Target, a DUF4253 domain-containing protein from an unclassified Nocardioides: MYSKPYDEMTRLEQKMFWAVREGAMLHELPMSEVDNPGSDNEVRWPAEQPEDCAGVLLRWFDEGLVGVMTTEDERDLPSAEARRVLADHEAWSSTHSLFITDSGDAALI

Starting binder, a nanobody (VHH): QVQLQESGGGLVQPGGSLRLSCAASGSDFSAYGYGWYRQPPGKQREWVATISTDGNTRYADSVKGRFAISRDNAKNTVYLQMNDLKPEDTAVYYCNAFLGRSRSWGQGTQVTVSS

Structure prediction before any mutation:
């Protein structure tokens, strides 16, 4: 049974963990963001290289933990198409979004 | 499934403020996370802010310090307070609800920032 606790993730993996659970659109994955600004719990996430984001997501995809869907009508992409879309990070756009699978929800804790 | 209805959009001058509301129905409001997205004219939809079930907030850098997302579990409503509005904030704003792989979108509300 596969499991990876949040505290054992790299910073990049932690950023992608939130992206997957929130159903992020692919083109936004490398962008910088801030959590809880102005509070003691503020976290800043720097901009990332798209290929580094793709590396994490492809690993999780190949482990069955994440999937890709169309953003507008939320249709799951077939496995081979989803993998091609994740790998083609130069073409990432708002047309595709991430989702977490049941296995991913259990494993990425 | 969750039904979402945005309101509060309109025309405002630069430097002005608006508060968007997103009324949720048809599900257990407190079990979902919520977000605001926007689509500027001729551009891709972009994420603005998210609020988790436990109240943690996340923002795109472009709106940090100007926008505030909040939720009122008693009213089943999510808010986006938008201050110091700029012409580049002009967009259709969408509310989004998420839980696991479940996603729901509202129909959107237009915000226009112009002299």
């Amino acid at each position: 049974m596969y499991s990876k606790p949040y505290d054992e993730m790299t910073r990049l993996e932690q950023k992608m963990f939130w992206a997957v659970r929130e159903g992020a659109m692919l083109h936004e994955l490398p962008m910088s963001e801030v959590d809880n600004p102005g509070s003691d719990n503020e976290v800043r996430w720097p901009a990332e290289q798209p290929e580094d984001c793709a590396g994490v997501l492809l690993r999780w995809f190949d482990e069955g933990l994440v999937g890709v869907m169309t953003t507008e009508d939320e249709r799951d992409l077939p496995s081979a198409e989803a993998r091609r879309v994740l790998a083609d990070h130069e073409a990432w756009s708002s047309t595709h979004s991430l989702f977490i699978t049941d296995s991913g929800d259990a494993a990425l804790i | 499934q969750v039904q979402l209805q945005e309101s509060g959009g309109g025309l405002v001058q630069p430097g002005g403020s608006l508060r968007l509301s997103c009324a949720a129905s048809g599900s257990d409001f407190s079990a979902y996370g919520y977000g605001w997205y926007r689509q500027p004219p001729g551009k891709q939809r972009e994420w603005v802010a998210t609020i988790s079930t436990d109240g943690n907030t996340r923002y795109a850098d472009s709106v940090k310090g100007r926008f505030a997302i909040s939720r009122d579990n008693a009213k089943n409503t999510v808010y986006l307070q938008m201050n110091d509005l700029k012409p580049e904030d002009t967009a259709v704003y969408y509310c989004n609800a998420f839980l696991g792989r479940s996603r729901s979108w509202g129909q959107g509300t237009q915000v226009t920032v112009s002299s």

Residues are numbered sequentially along each chain, without an antibody numbering scheme. All complexes here were modeled, and all binding outcomes are predictions rather than measurements.

The site was largely acidic, and the nanobody met it with both framework and loops. Framework residues Tyr37, Gln44, Arg45 and Trp47 covered the target's Met25, His27, Glu28, Glu33, Ser93 and Ser94. CDR2 ran alongside the target strand containing Val34 and Asp35 and reached Trp18 and Glu22 on a helix. CDR3 also touched the target's Glu22, along with Met69, Glu74, Asp76 and Phe99. The starting binder served as the first lead.

## Design 1: positions 98 and 101

With phenylalanine 98 to asparagine and arginine 101 to asparagine, predicted binding was greatly weakened relative to the current lead. In the lead's CDR3, Phe98 rested against the target's Glu22, while Arg101 formed a salt bridge with the target's Asp76 and lay against its Phe99. Asparagine is short and neutral, offering neither a ring nor a charge. The variant could not be placed reliably on the target, and the two effects could not be separated.

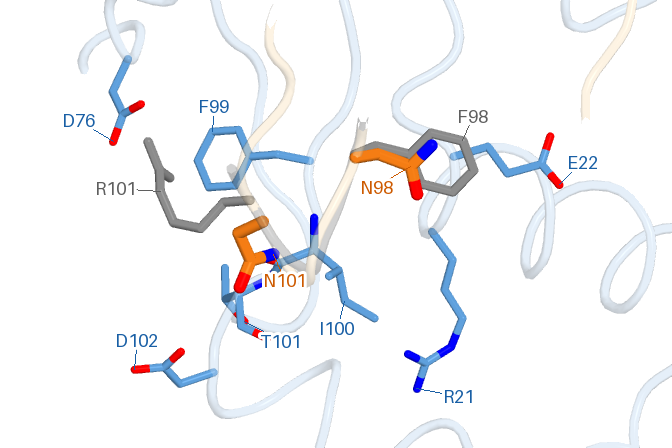
Phenylalanine 98 and arginine 101 to asparagine, overlaid on the lead's pose near target Glu22, Asp76 and Phe99, with old side chains gray, new ones orange and target residues blue. Here and below, any dashes link polar atoms that lie close in one sampled model; the text counts only contacts that most of the models share.

## Design 2: positions 50 and 101

The variant carrying threonine 50 to phenylalanine and arginine 101 to phenylalanine was predicted to lose much of the lead's affinity. Thr50, in CDR2, had hydrogen bonded to the target's Glu22. Phenylalanine can replace neither that bond nor the salt bridge from Arg101, so two target carboxylates may have lost their partners. No dependable complex emerged.

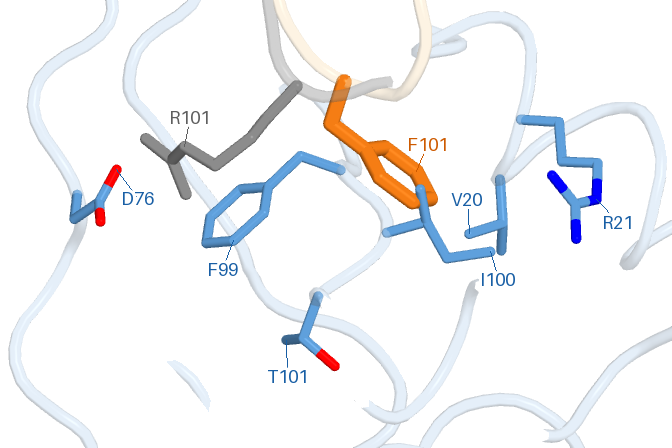
Arginine 101 to phenylalanine, overlaid on the lead's pose near target Arg21, Asp76 and Phe99.

## Design 3: positions 98 and 101

When phenylalanine 98 to asparagine and arginine 101 to serine went into the binder, predicted affinity fell sharply. The binding mode was again uncertain. Serine, like the asparagine of design 1, has no charge to offer the target's Asp76, but the shared substitution at 98 left the cause open.

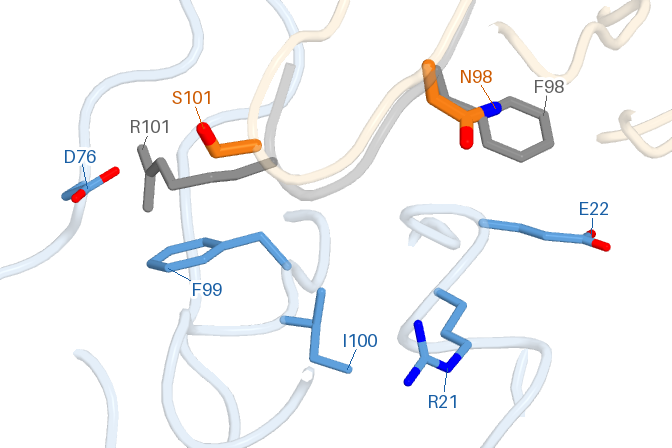
Phenylalanine 98 to asparagine and arginine 101 to serine, overlaid on the lead's pose near target Glu22, Asp76 and Phe99.

## Design 4: position 98

The verdict on phenylalanine 98 to isoleucine was greatly reduced predicted binding. This substitution alone left the model without a trustworthy placement, so hydrophobicity at 98 was not sufficient. Isoleucine branches close to the backbone and may have fitted poorly where the ring had met the target's Glu22.

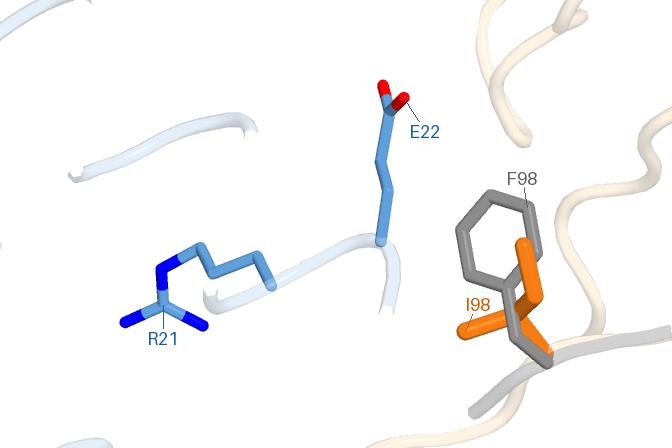
Phenylalanine 98 to isoleucine, overlaid on the lead's pose near target Arg21 and Glu22.

## Design 5: positions 59 and 98

Tyrosine 59 to phenylalanine, together with phenylalanine 98 to leucine, sent predicted binding far below the current lead's. Tyr59, in CDR2, had paired its backbone with the target's Val34 and leaned against Pro37. Both substitutions were chemically mild, removing a hydroxyl at 59 and reducing the side chain beside the target's Glu22. The complex was nevertheless poorly defined, and the old contacts did not explain so large a loss.

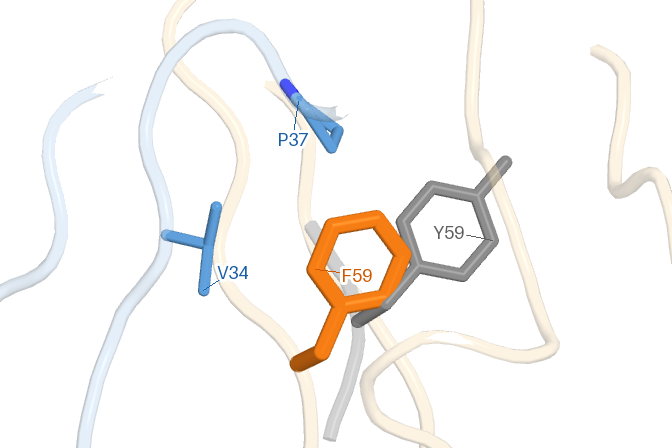
Tyrosine 59 to phenylalanine, with target Val34 and Pro37.

## Design 6: positions 57 and 103

With threonine 57 to arginine and arginine 103 to lysine, predicted affinity appeared higher than the current lead's. Position 57, in CDR2, held the target's Asn36 through its backbone both before and after. In CDR3, Arg103 had lain against the target's Met69 and Glu74. Lys103 kept Met69, left Glu74 and settled against Gly23, hydrogen bonding to its backbone. The binder's Asn56 also gained a hydrogen bond to the target's Asn36.

The added bonds plausibly helped, with lysine's compact amine suiting a backbone carbonyl, but neither substitution was tested alone. Both were carried forward in the new lead.

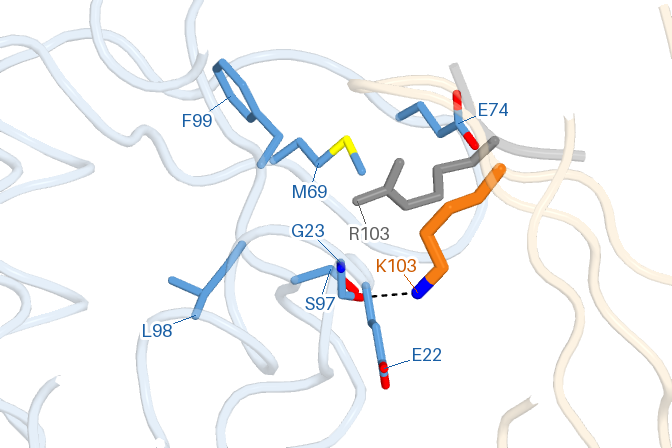
Arginine 103 to lysine, with target Gly23, Met69 and Glu74.

## Design 7: position 101

For arginine 101 to serine, the prediction was much weaker binding than the current lead's. No reliable complex formed, and this time the loss belonged to position 101 alone. Arginine's long, charged side chain could bridge to the target's Asp76 while lying against its Phe99. Serine probably did neither, a reading consistent with the earlier asparagine and phenylalanine variants.

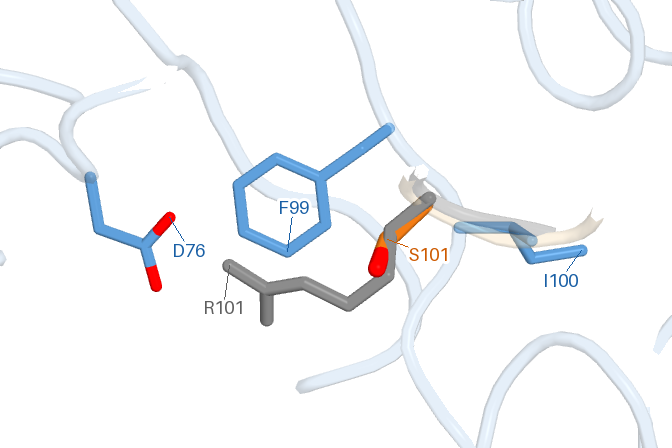
Arginine 101 to serine, overlaid on the lead's pose near target Asp76, Phe99 and Ile100.

## Design 8: position 50

The threonine 50 to isoleucine variant was predicted to lose a great deal of affinity. Ile50 still touched the target's Glu22, but the hydrogen bond was gone. Since both side chains are branched at the beta carbon, the hydroxyl was the likely difference: a nonpolar group beside a carboxylate can displace water without replacing its bonds.

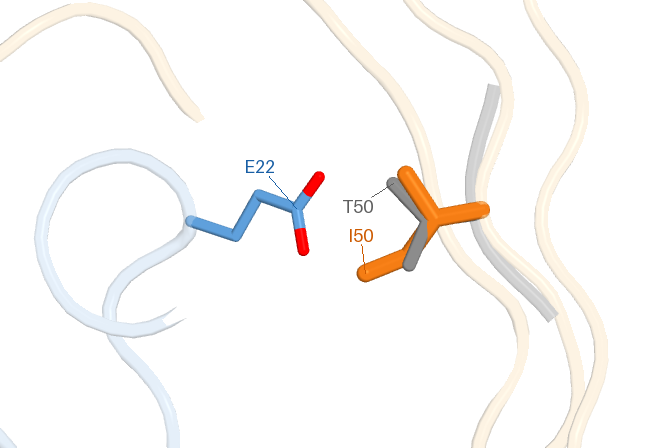
Threonine 50 to isoleucine, with target Glu22.

## Design 9: positions 98 and 102

When phenylalanine 98 to methionine and serine 102 to tyrosine were introduced, predicted affinity fell. Met98 preserved the contact with the target's Glu22, and Tyr102, like the serine before it in CDR3, found no lasting partner. The contacts did not account for the decline, which could have come from either substitution.

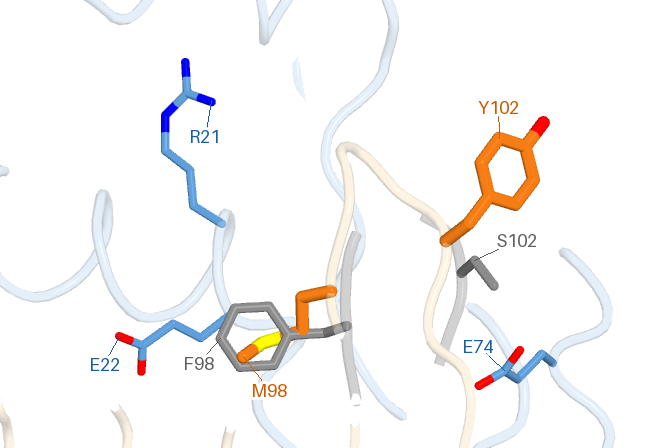
Phenylalanine 98 to methionine and serine 102 to tyrosine, with target Arg21, Glu22 and Glu74.

## Design 10: positions 98 and 101

For phenylalanine 98 to tyrosine with arginine 101 to asparagine, the computed verdict was greatly reduced binding. Tyrosine retained a ring at the position that had faced the target's Glu22, yet the binder had no well-defined placement. Given design 7, losing the salt bridge to the target's Asp76 could have been enough, so little was learned about Tyr98.

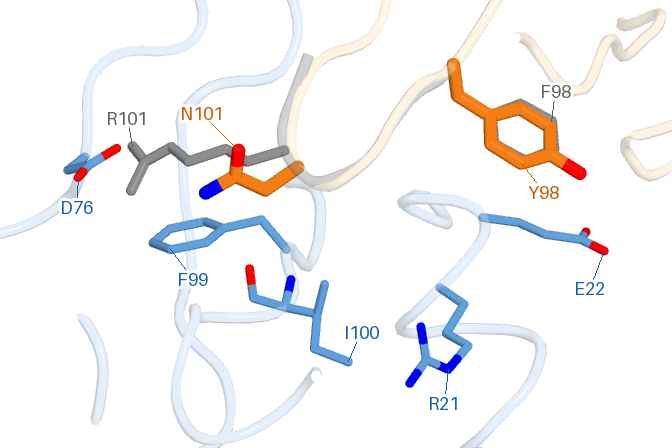
Phenylalanine 98 to tyrosine and arginine 101 to asparagine, overlaid on the lead's pose near target Glu22, Asp76 and Phe99.

## Design 11: positions 56 and 103

Asparagine 56 to phenylalanine and lysine 103 to histidine took predicted binding far down from the current lead. Both positions had supplied hydrogen bonds since design 6, Asn56 to the target's Asn36 and Lys103 to the backbone of its Gly23. Phenylalanine has no polar group, and histidine is shorter than lysine and usually neutral. Either could have mattered, but the model was too uncertain to show new contacts.

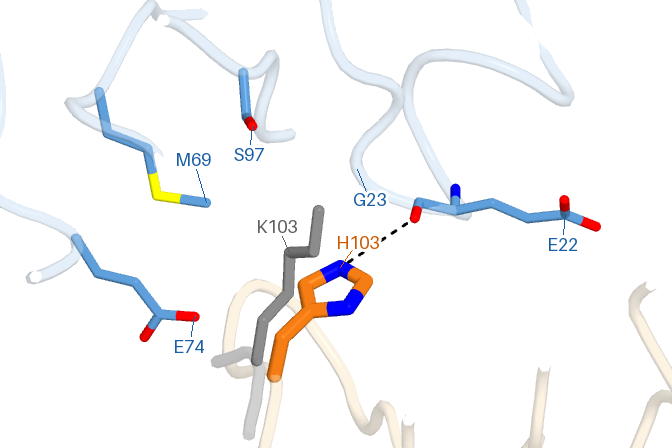
Lysine 103 to histidine, with target Gly23, Met69 and Glu74.

## Design 12: position 59

The tyrosine 59 to isoleucine variant seemed, by prediction, to have lower affinity than the current lead. Ile59 kept both the backbone hydrogen bond with the target's Val34 and the contact with Pro37. A branched side chain may have sat less well against the proline than a flat ring, although the contacts themselves showed no difference.

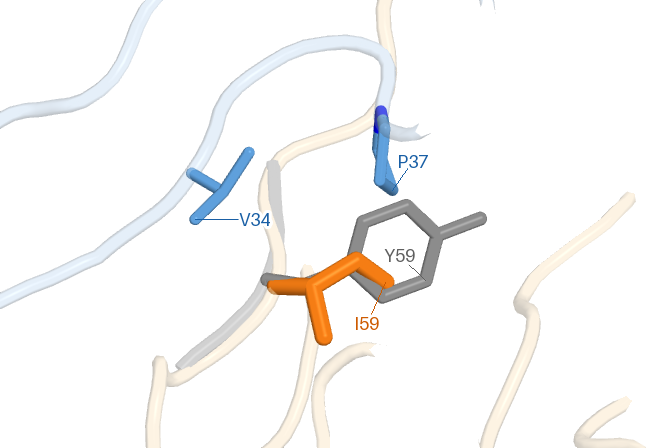
Tyrosine 59 to isoleucine, with target Val34 and Pro37.

## Design 13: position 59

With tyrosine 59 to glutamate, predicted binding was greatly weakened. The contacts with the target's Val34 and Pro37 survived, and the binder's Arg57 even gained a hydrogen bond to the Pro37 backbone. The cost may have come from placing a negative charge against a nonpolar proline on an already acidic surface.

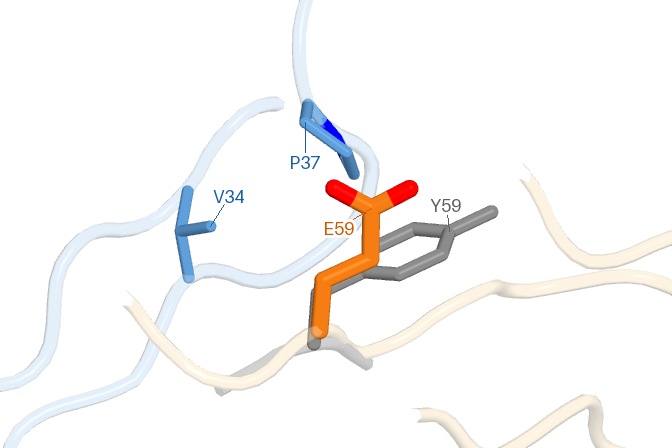
Tyrosine 59 to glutamate, with target Val34 and Pro37.

## Design 14: positions 56 and 59

The variant combining asparagine 56 to glycine and tyrosine 59 to tryptophan was expected to lose much of its affinity. Glycine removed the side chain that had bonded to the target's Asn36, while tryptophan added bulk beside its Pro37. Either might have disturbed CDR2 along the target strand, but no credible complex was available to distinguish them.

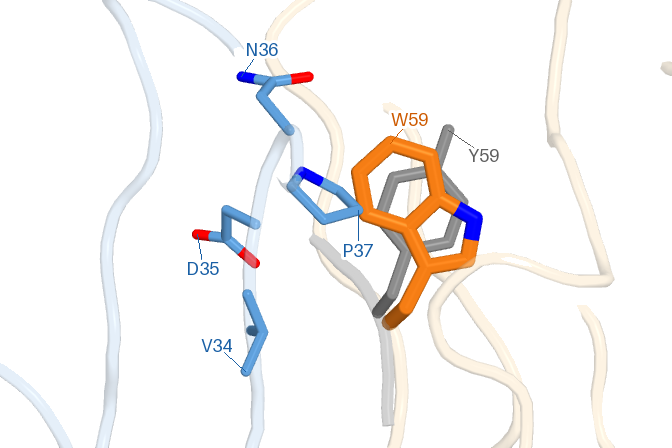
Tyrosine 59 to tryptophan, with target Val34, Asp35, Asn36 and Pro37.

## Design 15: positions 58 and 98

When arginine 58 to tyrosine and phenylalanine 98 to glycine entered the binder, predicted affinity dropped steeply. Arg58, in CDR2, had touched the target's Trp18 and formed salt bridges with Glu22, Glu33 and Asp35. Tyrosine cannot balance that cluster of charges, and glycine at 98 took further contact from the same Glu22. The binding mode was unresolved. The lost charge was a likely contributor, though it was not isolated.

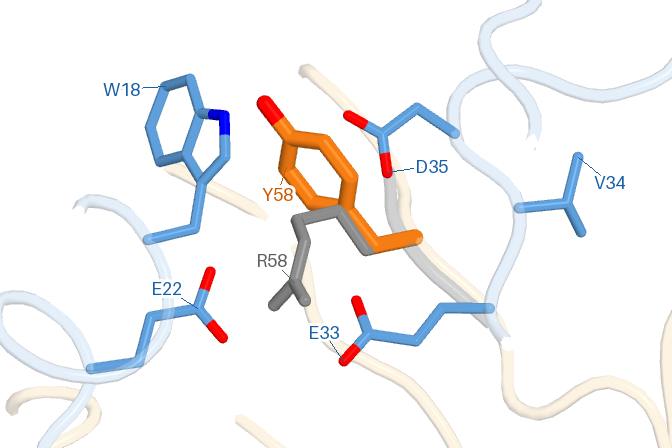
Arginine 58 to tyrosine, overlaid on the lead's pose near target Trp18, Glu22, Glu33 and Asp35.

## Design 16: position 52

The verdict on serine 52 to threonine was improved predicted binding. Ser52, in CDR2, had made no persistent contact, and Thr52 only grazed the target's Glu22. The extra methyl group may have filled a little space or steadied the loop, but so light a contact hardly explained the gain. This design became the current lead.

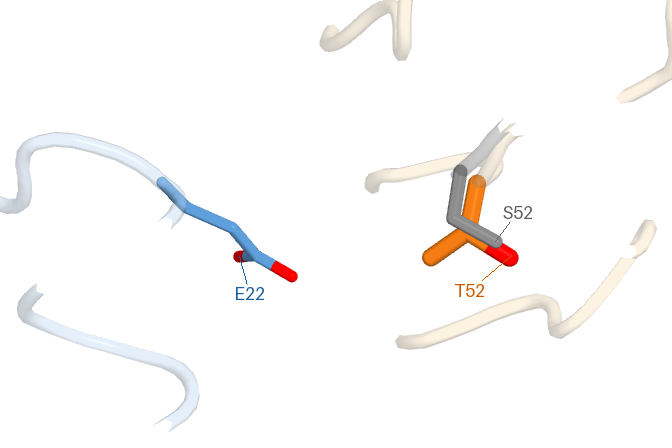
Serine 52 to threonine, with target Glu22.

## Design 17: positions 56 and 59

Asparagine 56 to tyrosine, paired with tyrosine 59 to glycine, moved predicted binding up from the current lead. In that lead, Asn56 hydrogen bonded to the target's Asp35 and Asn36. Tyr56 retained a hydrogen bond to Asp35 and lay against Trp18, Asp35 and Asn36. The binder's Thr52 and Arg58 also closed onto the target's Trp18. Gly59 gave up the target's Pro37 but kept the backbone bond with Val34.

The added packing around the tryptophan may have outweighed the lost proline contact, though the pair was only tested together. In this setting, position 59 needed no side chain. Both substitutions passed into the new lead.

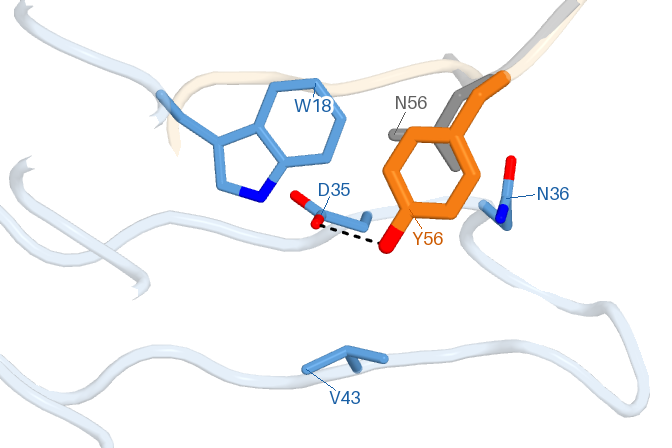
Asparagine 56 to tyrosine, with target Trp18, Asp35, Asn36 and Val43.

## Design 18: positions 55 and 56

With glycine 55 to aspartate and tyrosine 56 to phenylalanine, predicted affinity appeared far lower than the current lead's. Phe56 covered the same target residues, Trp18, Asp35 and Asn36, but lost the hydrogen bond to Asp35. Asp55, like Gly55, only brushed the target's Asn36. The missing hydroxyl offered one explanation. Adding a negative charge near an acidic patch, at the expense of a flexible CDR2 glycine, offered another.

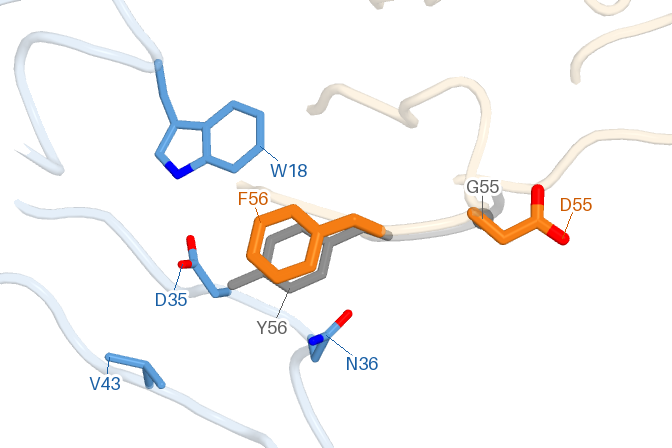
Glycine 55 to aspartate and tyrosine 56 to phenylalanine, with target Trp18, Asp35 and Asn36.

## Design 19: positions 98 and 102

For phenylalanine 98 to leucine and serine 102 to histidine, the prediction was improved binding relative to the current lead. Leu98 made only faint contact with the target's Glu22. Where Ser102 had lacked a steady partner, His102 lay against the target's Glu74 and hydrogen bonded to it. The binder's Lys103 gained a hydrogen bond to the target's Glu22 backbone, and another from its own backbone to Glu74.

These polar contacts probably compensated for the lighter packing at 98, although neither substitution was isolated. Leu98 had also appeared in design 5, so its effect may have depended on the other residues present. Both substitutions were kept.

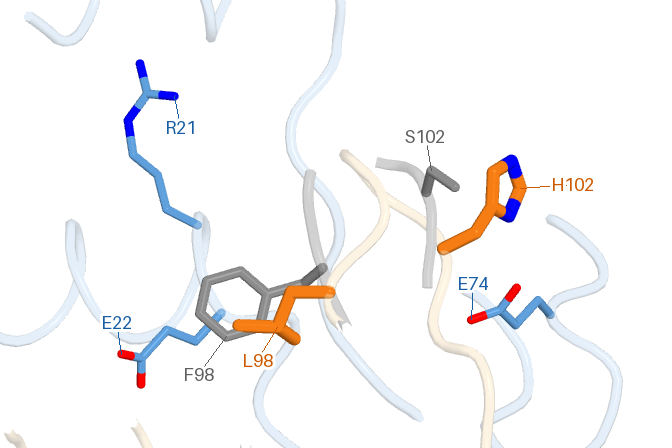
Phenylalanine 98 to leucine and serine 102 to histidine, with target Arg21, Glu22 and Glu74.

## The final design

Design 19 was the best overall, with a confidently modeled interface and far better predicted binding than the starting nanobody. It differed from the start at Thr52, Tyr56, Arg57, Gly59, Leu98, His102 and Lys103.

Final sequence: QVQLQESGGGLVQPGGSLRLSCAASGSDFSAYGYGWYRQPPGKQREWVATITTDGYRRGADSVKGRFAISRDNAKNTVYLQMNDLKPEDTAVYYCNALLGRHKSWGQGTQVTVSS

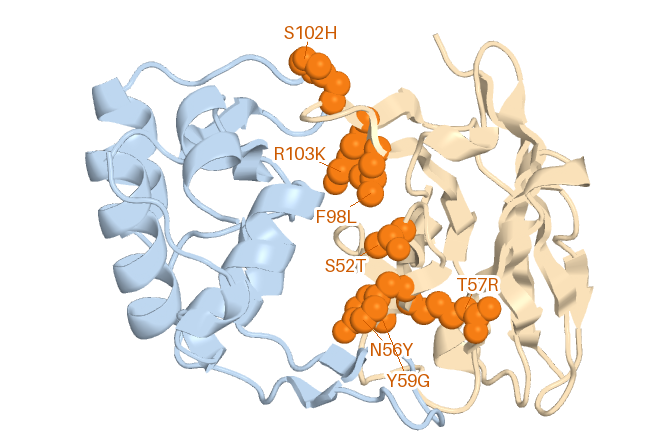
The final complex, with the target pale blue, the binder pale orange and the side chains that differ from the start as orange spheres.

## What the target wants

The predictions favored positive charges and hydrogen bond donors facing the target's acidic residues. Single substitutions gave the clearest support to the binder's Arg101, against target Asp76 and Phe99, and to the Thr50 hydroxyl, against target Glu22. The binder's Arg58 appeared central to the target's Glu22, Glu33 and Asp35 cluster, though it was never changed alone.

In CDR2, the predictions favored threonine at 52 and, alongside Gly59, a tyrosine at 56 that covered the target's Trp18 and bonded to its Asp35. Positions 57 and 59 held the target's Asn36 and Val34 through the backbone. In CDR3, the favored combination placed His102 against the target's Glu74 and Lys103 against its Glu22 and Gly23 backbone, with leucine accepted at 98. The framework contacts from Tyr37, Gln44, Arg45, Trp47, Asp61 and Lys64 persisted but went untested, including a like-charge approach between binder Lys64 and target Arg44.

The predictions disfavored removing Arg101, making position 50 nonpolar, and placing isoleucine at 59 or 98. They also argued against new acidic side chains in CDR2, clearly at 59 and more tentatively at 55, where aspartate came together with the loss of the Tyr56 hydroxyl.